# Editing an antibody against a FeoA family protein

The starting design is an antibody Fv whose loops sit around an exposed loop, a strand and nearby helices of its target, a FeoA family protein from Methanococcales.

Target sequence: MESILSKNPGSYTVLEVNGGVCRKFYELGIIPGCKITLLNKSRGPLLVRIGNCKIAIGRGMADKIMVK

Starting design: VH: EVQLVQSGAEVKKPGASVKVSCKASGYTFTHSSFHWVRQAPGQGLEWIGYIGPLAGRTTYARKFQGRVTMTADTSTSTVYMELSSLRSEDTAVYYCARNPYYGKPLFSYWGQGTLVTVSS VL: DVQVTQSPSSLSASVGDRVTITCRSSQSIDEDDDGYSLSWYLHKPGKAPQLLIYEITKRASGVPDRFSGSGSGTDFTLTISSLQPEDFATYYCQQEYDNIWTFGQGTKVEIK

Computed backbone of the complex, before any changes:
Amino acid sequence: MESILSKNPGSYTVLEVNGGVCRKFYELGIIPGCKITLLNKSRGPLLVRIGNCKIAIGRGMADKIMVK
Amino acid sequence: EVQLVQSGAEVKKPGASVKVSCKASGYTFTHSSFHWVRQAPGQGLEWIGYIGPLAGRTTYARKFQGRVTMTADTSTSTVYMELSSLRSEDTAVYYCARNPYYGKPLFSYWGQGTLVTVSS
Amino acid sequence: DVQVTQSPSSLSASVGDRVTITCRSSQSIDEDDDGYSLSWYLHKPGKAPQLLIYEITKRASGVPDRFSGSGSGTDFTLTISSLQPEDFATYYCQQEYDNIWTFGQGTKVEIK
Repeated sequence: MESILSKNPGSYTVLEVNGGVCRKFYELGIIPGCKITLLNKSRGPLLVRIGNCKIAIGRGMADKIMVK
Repeated sequence: EVQLVQSGAEVKKPGASVKVSCKASGYTFTHSSFHWVRQAPGQGLEWIGYIGPLAGRTTYARKFQGRVTMTADTSTSTVYMELSSLRSEDTAVYYCARNPYYGKPLFSYWGQGTLVTVSS
Repeated sequence: DVQVTQSPSSLSASVGDRVTITCRSSQSIDEDDDGYSLSWYLHKPGKAPQLLIYEITKRASGVPDRFSGSGSGTDFTLTISSLQPEDFATYYCQQEYDNIWTFGQGTKVEIK
């Protein structure tokens, strides 16, 4: 299990969210069991899709999202 | 309504193992990480590690790597910490703490603590 | 391995005093990283620790406004503007970095 920051673009299942700011993930719908799609892996924020929404997440937050 | 209820005090000899339980209520069990923190007499708080109960994934402080095992049982909403090869310096009150993904932040929820005494 | 050092180790104060406790990290937190966390706890003998401040400056629910947090980089401060009888306790800062959580050594606040 690795963070989404270390992954290539693709679809993953969230297994856990970590850190002292984990409430921010819940507000975005990023919770254990949900599907998250990494759309773009560039040098800036990661662009992901949760359901019908595209959102940008910073690398610090992305490194707290554990997926498979 | 959120509660963490820990197992009772333990007395152990050096070289033994101890397994402390922490039963959780009030949130969806898998929507939290569970942490273990200890305090030895006259010492400060010391973080041991955490478990994410959905996948059972653990992260331990370097000091405890190789001696600690954390597990979760979703059917009973209970997390466990087992510490092996006990030494007298492992005498401490052991707390579980819950970092839920929603509601109150960080370690707002703590168990009542479990005294583990290691004496020869 | 990130270390967190509190100062002072203990202090004596009277009700009504302004108290300041500092917390210093051995490693600078990356300020453009949106995932880092620093928090403060109160701990009394025989009780579980109580969260006071999270994300450097935010008061936890039910915490009186006499408690405030500030700081950046490696240096962080907890301030109690007017010490009350219930505030005599040991205070801990806690940093989370890279999924490792570290407590400071603690600062014991005693009645003068």

Numbering runs sequentially along each chain, and residues without a heavy-chain or light-chain label belong to the target. The heavy chain covers Leu15, Val17, Tyr26 and Pro32, both chains meet over Gly19 and Gly20, and the light chain reaches Lys64. All structures and binding effects here are computed predictions, not measurements. Each step edits the baseline, the best design so far.

## Step 1

Heavy-chain Gly103 grazes Arg23, while light-chain Glu96 rests on Gly19 and forms a salt bridge with Lys64. What do heavy-chain G103S and light-chain E96Y do?

The variant ranks far lower, with no reliable pose. Losing the charge pair or stiffening the glycine's loop could be responsible.

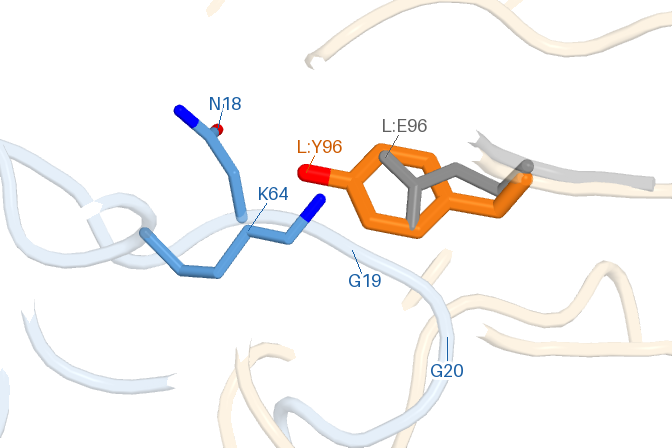
Light-chain E96Y is overlaid near Gly19 and Lys64, with the old side chain gray, the new one orange and target residues blue. Only one of the repeated predictions is pictured each time, with dashes for its possible hydrogen bonds; a bond that most other predictions lack is treated as absent in the text.

## Step 2

Heavy-chain Pro105 lies against Arg23, which heavy-chain Gly103 only brushes. How do heavy-chain G103S and P105G fare?

They rank lower, and the antibody's placement is uncertain. Removing a glycine and a proline may reshape the loop facing Arg23.

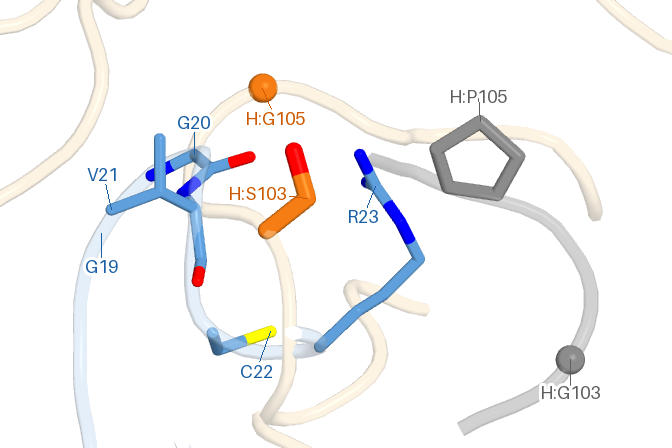
Heavy-chain G103S and P105G are overlaid beside Gly19 through Arg23.

## Step 3

Heavy-chain Leu106 touches Gly20, and light-chain Gly35 skims Val21, Gly60, Met61 and Lys64. What follows from heavy-chain L106V and light-chain G35D?

The design ranks far higher and becomes the baseline. The valine still touches Gly20, and the aspartate only grazes Val21 and Lys64. Elsewhere, heavy-chain Arg57 gains Met66, while heavy-chain Tyr50 loses its hydrogen bond to Glu16. Negative charge near Lys64 may help, but these contacts do not explain so large a gain.

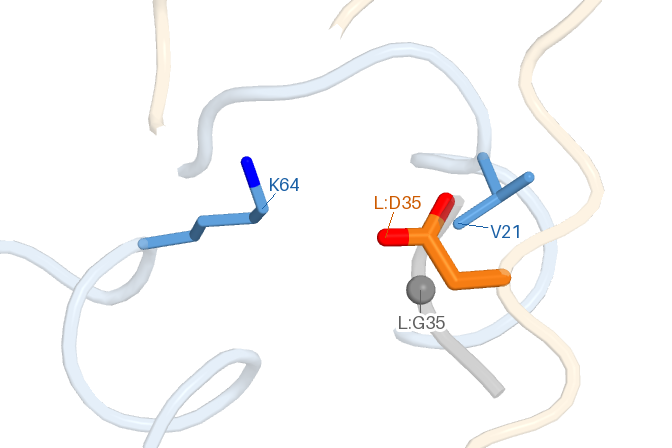
Light-chain G35D appears beside Val21 and Lys64 in the new pose.

## Step 4

Heavy-chain Arg57 contacts Met1, Met66 and the Asp63 backbone, and light-chain Asp34 pairs with Lys24. Heavy-chain Lys104 brushes Arg23, as light-chain Tyr36 does Val21. What about heavy-chain R57K and K104P with light-chain D34R and Y36F?

This set ranks far lower and yields no dependable pose. An arginine facing Lys24 probably turns attraction into repulsion, though any of the four edits could contribute.

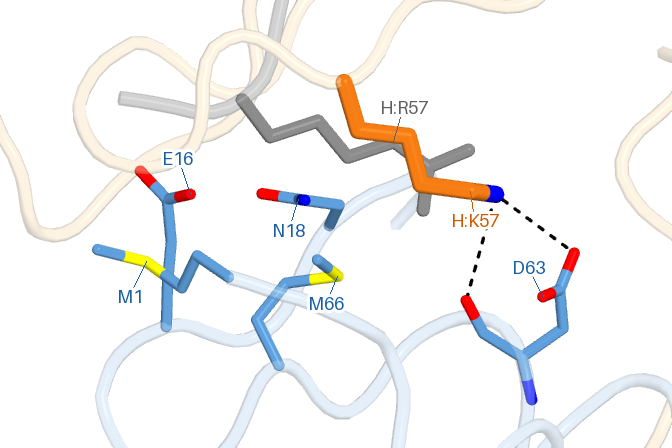
Heavy-chain R57K is shown with Met1, Asp63 and Met66.

## Step 5

Heavy-chain Tyr50, Arg57 and Asn99 hydrogen-bond to Asn18, the Asp63 backbone and the Gly19 backbone, respectively. Light-chain Asp35 grazes Val21 and Lys64. How do heavy-chain Y50F, R57D and N99G with light-chain D35E compare?

They rank far lower, without a settled pose. The heavy-chain edits each remove a hydrogen-bond donor, which may leave target groups unpaired.

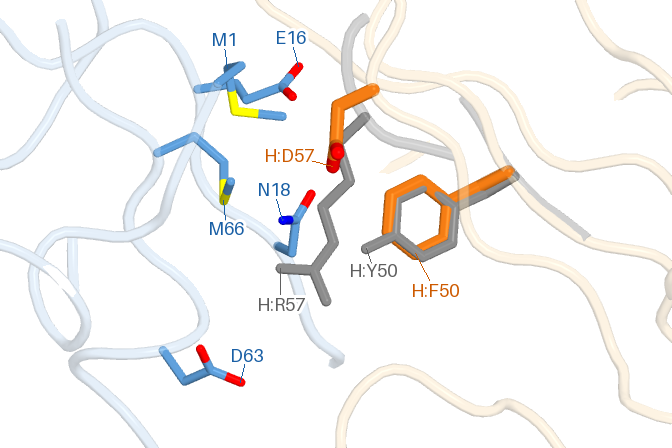
Heavy-chain R57D and Y50F are overlaid near Glu16, Asn18 and Asp63.

## Step 6

Heavy-chain His31 rests on Pro32, and the backbone of heavy-chain Gly103 hydrogen-bonds to Arg23. What happens with heavy-chain H31R and G103S?

The pair ranks far lower and cannot be placed reliably. A flexible arginine may cover proline less well than a ring does, and serine may disturb the backbone bond.

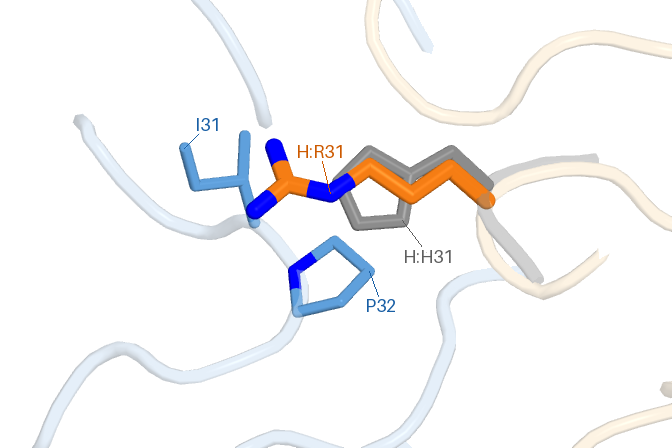
Heavy-chain H31R is overlaid beside Ile31 and Pro32.

## Step 7

Heavy-chain Gly103 bonds to Arg23, and light-chain Glu96 still meets Gly19 and Lys64. How do heavy-chain G103S and light-chain E96Y fare on this baseline?

Again they rank far lower, with the pose unresolved. Every variant carrying the serine has dropped, which casts suspicion on it, although it never appears alone.

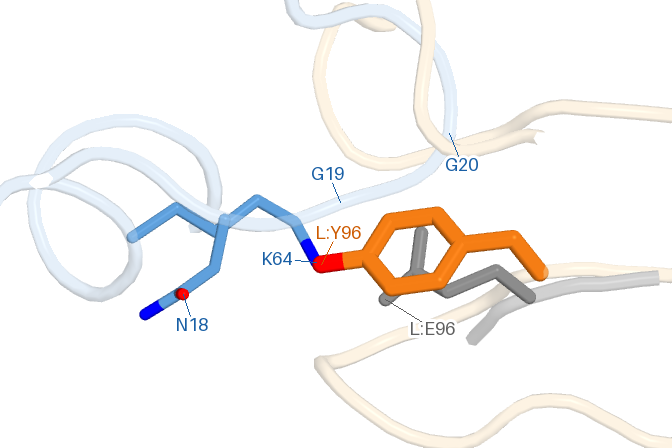
Light-chain E96Y is overlaid near Asn18, Gly19, Gly20 and Lys64.

## Step 8

Heavy-chain His31 touches Pro32, while heavy-chain Pro105 has no lasting target contact in this baseline. What do heavy-chain H31R and P105G bring?

The result ranks far lower, and no clear pose emerges. Poorer packing on Pro32 or a floppier loop could explain it.

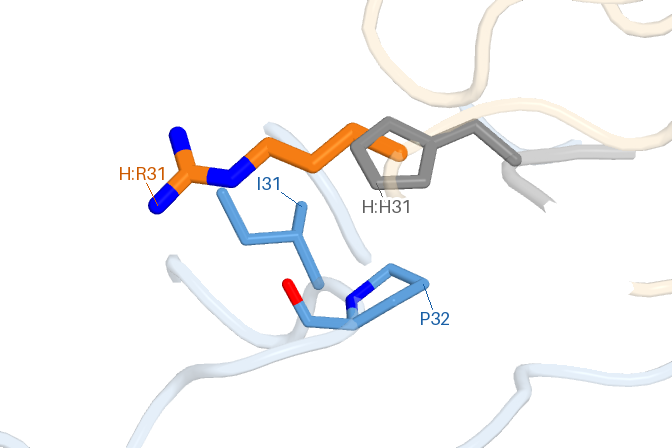
Heavy-chain H31R is shown with Ile31 and Pro32.

## Step 9

Heavy-chain Ser33 makes no consistent contact, and light-chain Glu96 meets Gly19 and Lys64. Where do heavy-chain S33H and light-chain E96Y land?

They rank higher, and both enter the baseline. The pose shifts: the histidine hydrogen-bonds to Glu16 and the Val17 backbone, and the tyrosine to the Gly20 backbone. Heavy-chain His31 gains a bond to the Pro32 backbone, while heavy-chain bonds to Asn18 and Gly19 disappear. The histidine's longer reach plausibly anchors the target's strand, and the old salt bridge appears dispensable here.

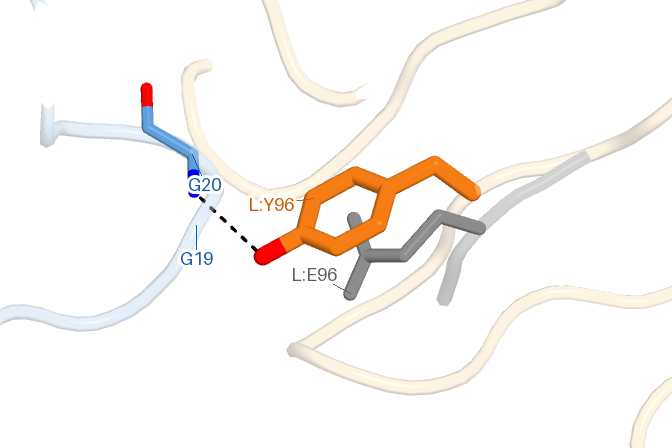
Light-chain E96Y appears with Gly19 and Gly20 in the new pose.

## Step 10

Heavy-chain Thr30 grazes Pro32, heavy-chain Tyr50 bonds to Glu16, and heavy-chain Ala55 touches Met1 and Leu15. Light-chain Tyr96 bonds to Gly20. What comes of heavy-chain T30V, Y50H and A55M with light-chain Y96H?

This variant ranks higher, so all four carry forward. The valine and methionine keep their predecessors' partners. Heavy-chain His50 only brushes Glu16, and light-chain His96 rests on Gly20 without the hydrogen bond. Heavy-chain Asn99 regains its bond to Gly19, while heavy-chain His33 loses its bond to Glu16. Methionine may fill the greasy Met1 and Leu15 patch better, but no edit can be credited alone.

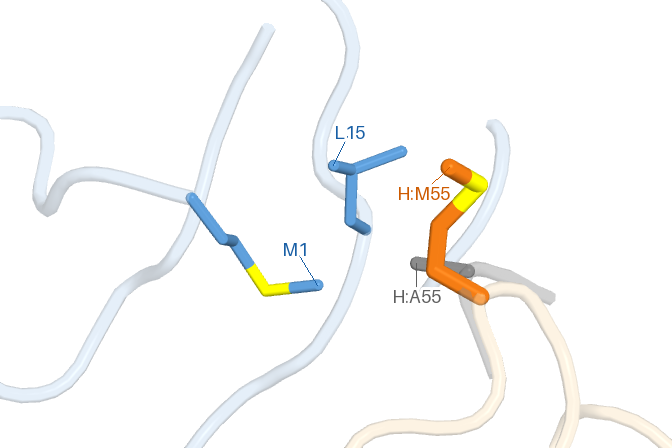
Heavy-chain A55M is shown against Met1 and Leu15.

## Step 11

Heavy-chain His31 covers Ile31 and Pro32, bonding to the latter's backbone. Light-chain Asp35 now bonds to Asn18 and Gly20, touches Val21 and pairs with Lys64. What is the effect of heavy-chain H31F and light-chain D35T?

The design ranks far lower and lacks a trustworthy pose. Phenylalanine's ring cannot keep the hydrogen bond, nor threonine the salt bridge, and either loss could matter.

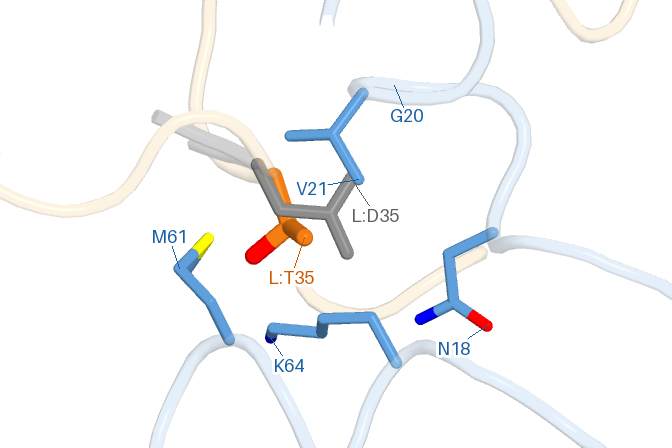
Light-chain D35T is overlaid near Asn18, Gly20, Val21 and Lys64.

## Step 12

Heavy-chain His31 sits on Ile31 and Pro32, and light-chain Glu55 forms a salt bridge with Lys24. How do heavy-chain H31W and light-chain E55K perform?

Together they rank far lower, leaving the placement in doubt. Tryptophan may be too bulky, and the new lysine probably repels Lys24.

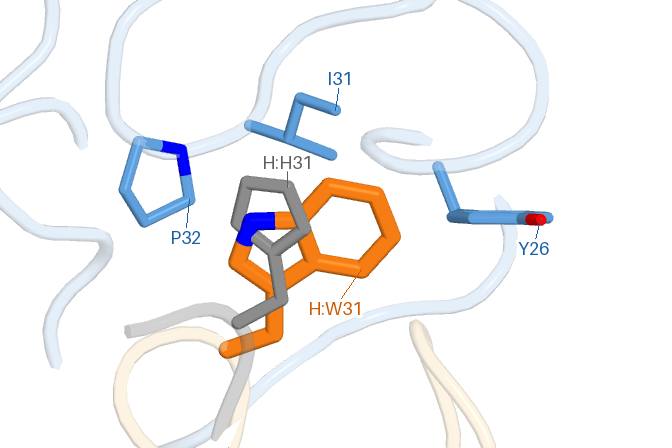
Heavy-chain H31W is shown with Tyr26, Ile31 and Pro32.

## Step 13

Heavy-chain Gly103 bonds to Arg23, and light-chain Asp35 links Asn18, Gly20 and Lys64. What about heavy-chain G103Y with light-chain D35P?

The variant ranks far lower, with no convincing pose. Both edits restrict backbone shape and proline removes a charge, so distorted loops and lost polar contacts are plausible causes.

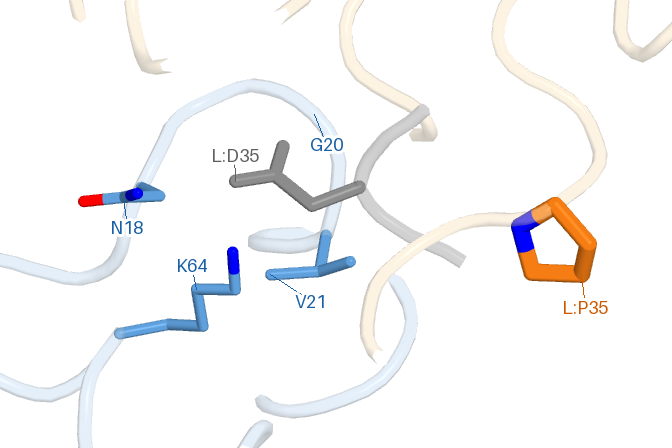
Light-chain D35P is overlaid beside Asn18, Gly20, Val21 and Lys64.

## Step 14

Heavy-chain Leu54 touches Leu15 and Pro32, heavy-chain Tyr102 meets Tyr26 and Ile31, and heavy-chain Pro105 lies on Arg23. Light-chain Asp35 pairs with Lys64. What follows from heavy-chain L54Y, Y102W and P105E with light-chain D35L?

They rank far lower, and the new contacts cannot be read reliably. Larger rings may crowd the hydrophobic surface, and leucine cannot replace the aspartate's polar bonds.

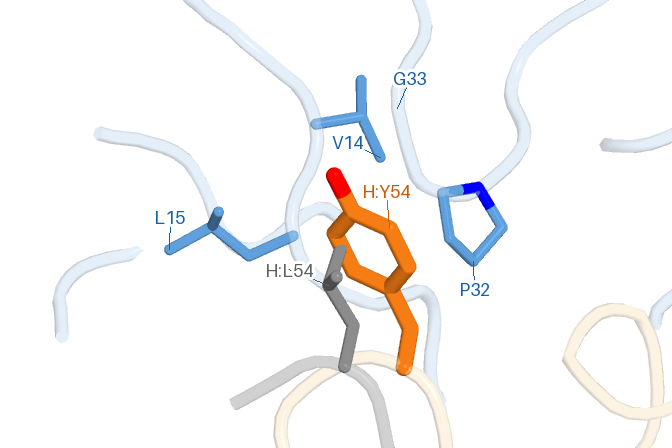
Heavy-chain L54Y is shown with Val14, Leu15, Pro32 and Gly33.

## Step 15

Heavy-chain Lys104 skims Arg23, and light-chain His96 rests on Gly20. How do heavy-chain K104S and light-chain H96Y compare with the baseline?

The pair ranks far lower. The serine has no stable contact, while the tyrosine bonds to the Gly19 and Gly20 backbones. Heavy-chain His33 regains its Glu16 bond but loses the one to Val17, and heavy-chain His31 lets go of Pro32. Since tyrosine is tolerated in step 9, the drop may reflect its changed surroundings or the missing lysine.

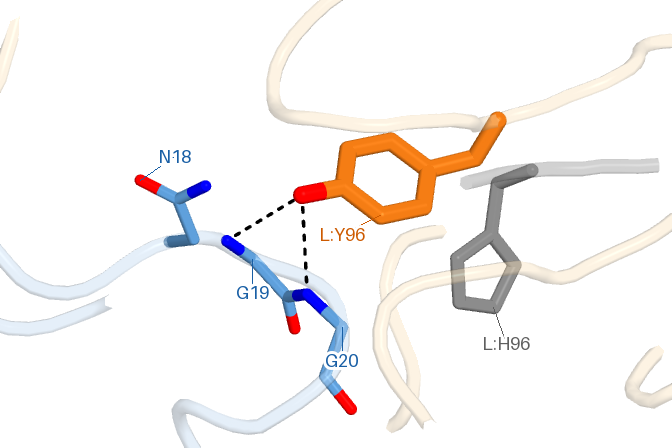
Light-chain H96Y is shown beside Asn18, Gly19 and Gly20.

## Step 16

Heavy-chain Gly52 grazes Glu16. Heavy-chain Arg57 pairs with Glu16, bonds to Asn18 and touches Met1 and Met66. Light-chain Asp33 and Asp34 pair with Lys64 and Lys24, respectively. What do heavy-chain G52A and R57K with light-chain D33S and D34L do?

This combination ranks far lower, without a credible pose. Removing two acidic partners of the target's lysines is a likely contributor.

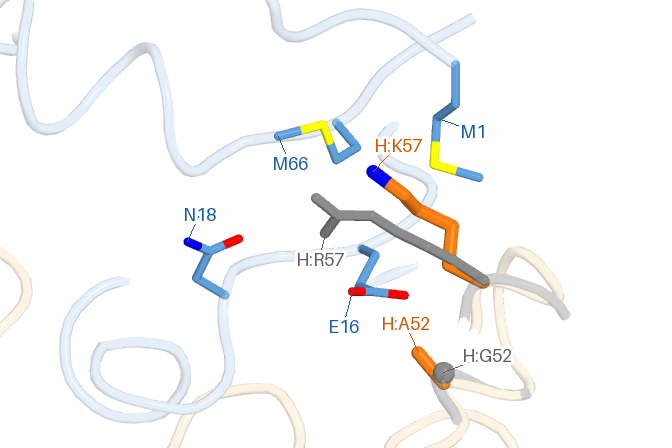
Heavy-chain R57K and G52A are overlaid near Met1, Glu16, Asn18 and Met66.

## Step 17

Heavy-chain Arg57 engages Glu16 and Asn18, and light-chain Glu55 pairs with Lys24. What happens with heavy-chain R57K and light-chain E55D?

Although both charges are preserved, the design ranks far lower and its pose is uncertain. Geometry probably matters too: lysine lacks arginine's broad hydrogen-bonding head, and aspartate has less reach than glutamate.

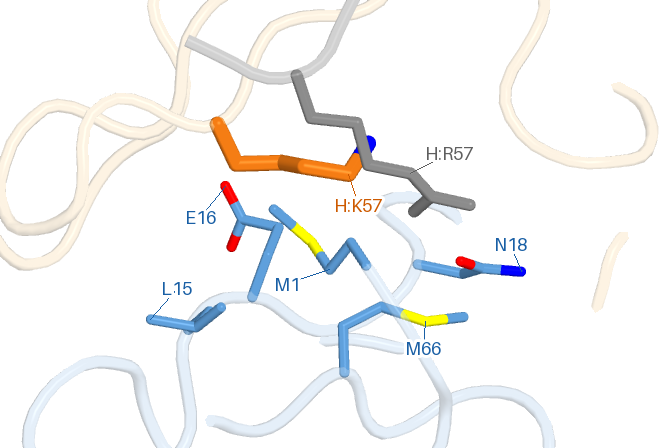
Heavy-chain R57K is shown with Met1, Glu16, Asn18 and Met66.

## The final design

The best design comes from step 10 and ranks far higher than the start, with a confidently predicted interface. It carries heavy-chain T30V, S33H, Y50H, A55M and L106V, plus light-chain G35D and E96H.

Final sequence: VH: EVQLVQSGAEVKKPGASVKVSCKASGYTFVHSHFHWVRQAPGQGLEWIGHIGPLMGRTTYARKFQGRVTMTADTSTSTVYMELSSLRSEDTAVYYCARNPYYGKPVFSYWGQGTLVTVSS VL: DVQVTQSPSSLSASVGDRVTITCRSSQSIDEDDDDYSLSWYLHKPGKAPQLLIYEITKRASGVPDRFSGSGSGTDFTLTISSLQPEDFATYYCQQHYDNIWTFGQGTKVEIK

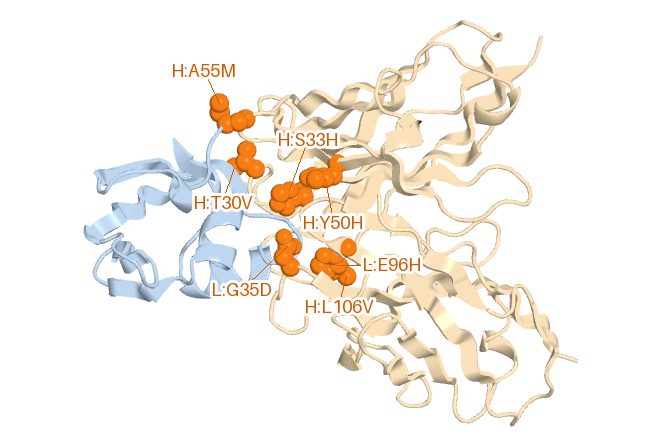
The final complex shows the target in pale blue and the binder in pale orange, with side chains changed from the start as orange spheres.

## What this target wants

The predictions favor acidic residues facing the target's lysines: light-chain Asp33, Asp35 and Asp98 at Lys64, and light-chain Asp34 and Glu55 at Lys24. They favor nonpolar cover for Met1, Leu15, Tyr26, Ile31 and Pro32, supplied by heavy-chain Leu54, Met55, Tyr101 and Tyr102. The rings of light-chain His96 and Trp101 lie over Gly20.

Hydrogen bonds complete the modelled fit. Heavy-chain His31, His33 and Asn99 reach the target's backbone, heavy-chain Arg57 engages Glu16 and Asn18, and the backbone of heavy-chain Gly103 holds Arg23.

Because edits always come in groups, lessons about single positions remain inferences. The predictions disfavor positive charge facing Lys24, removing the acids at light-chain positions 33 to 35, and replacing heavy-chain His31, Arg57, Gly103 or Pro105.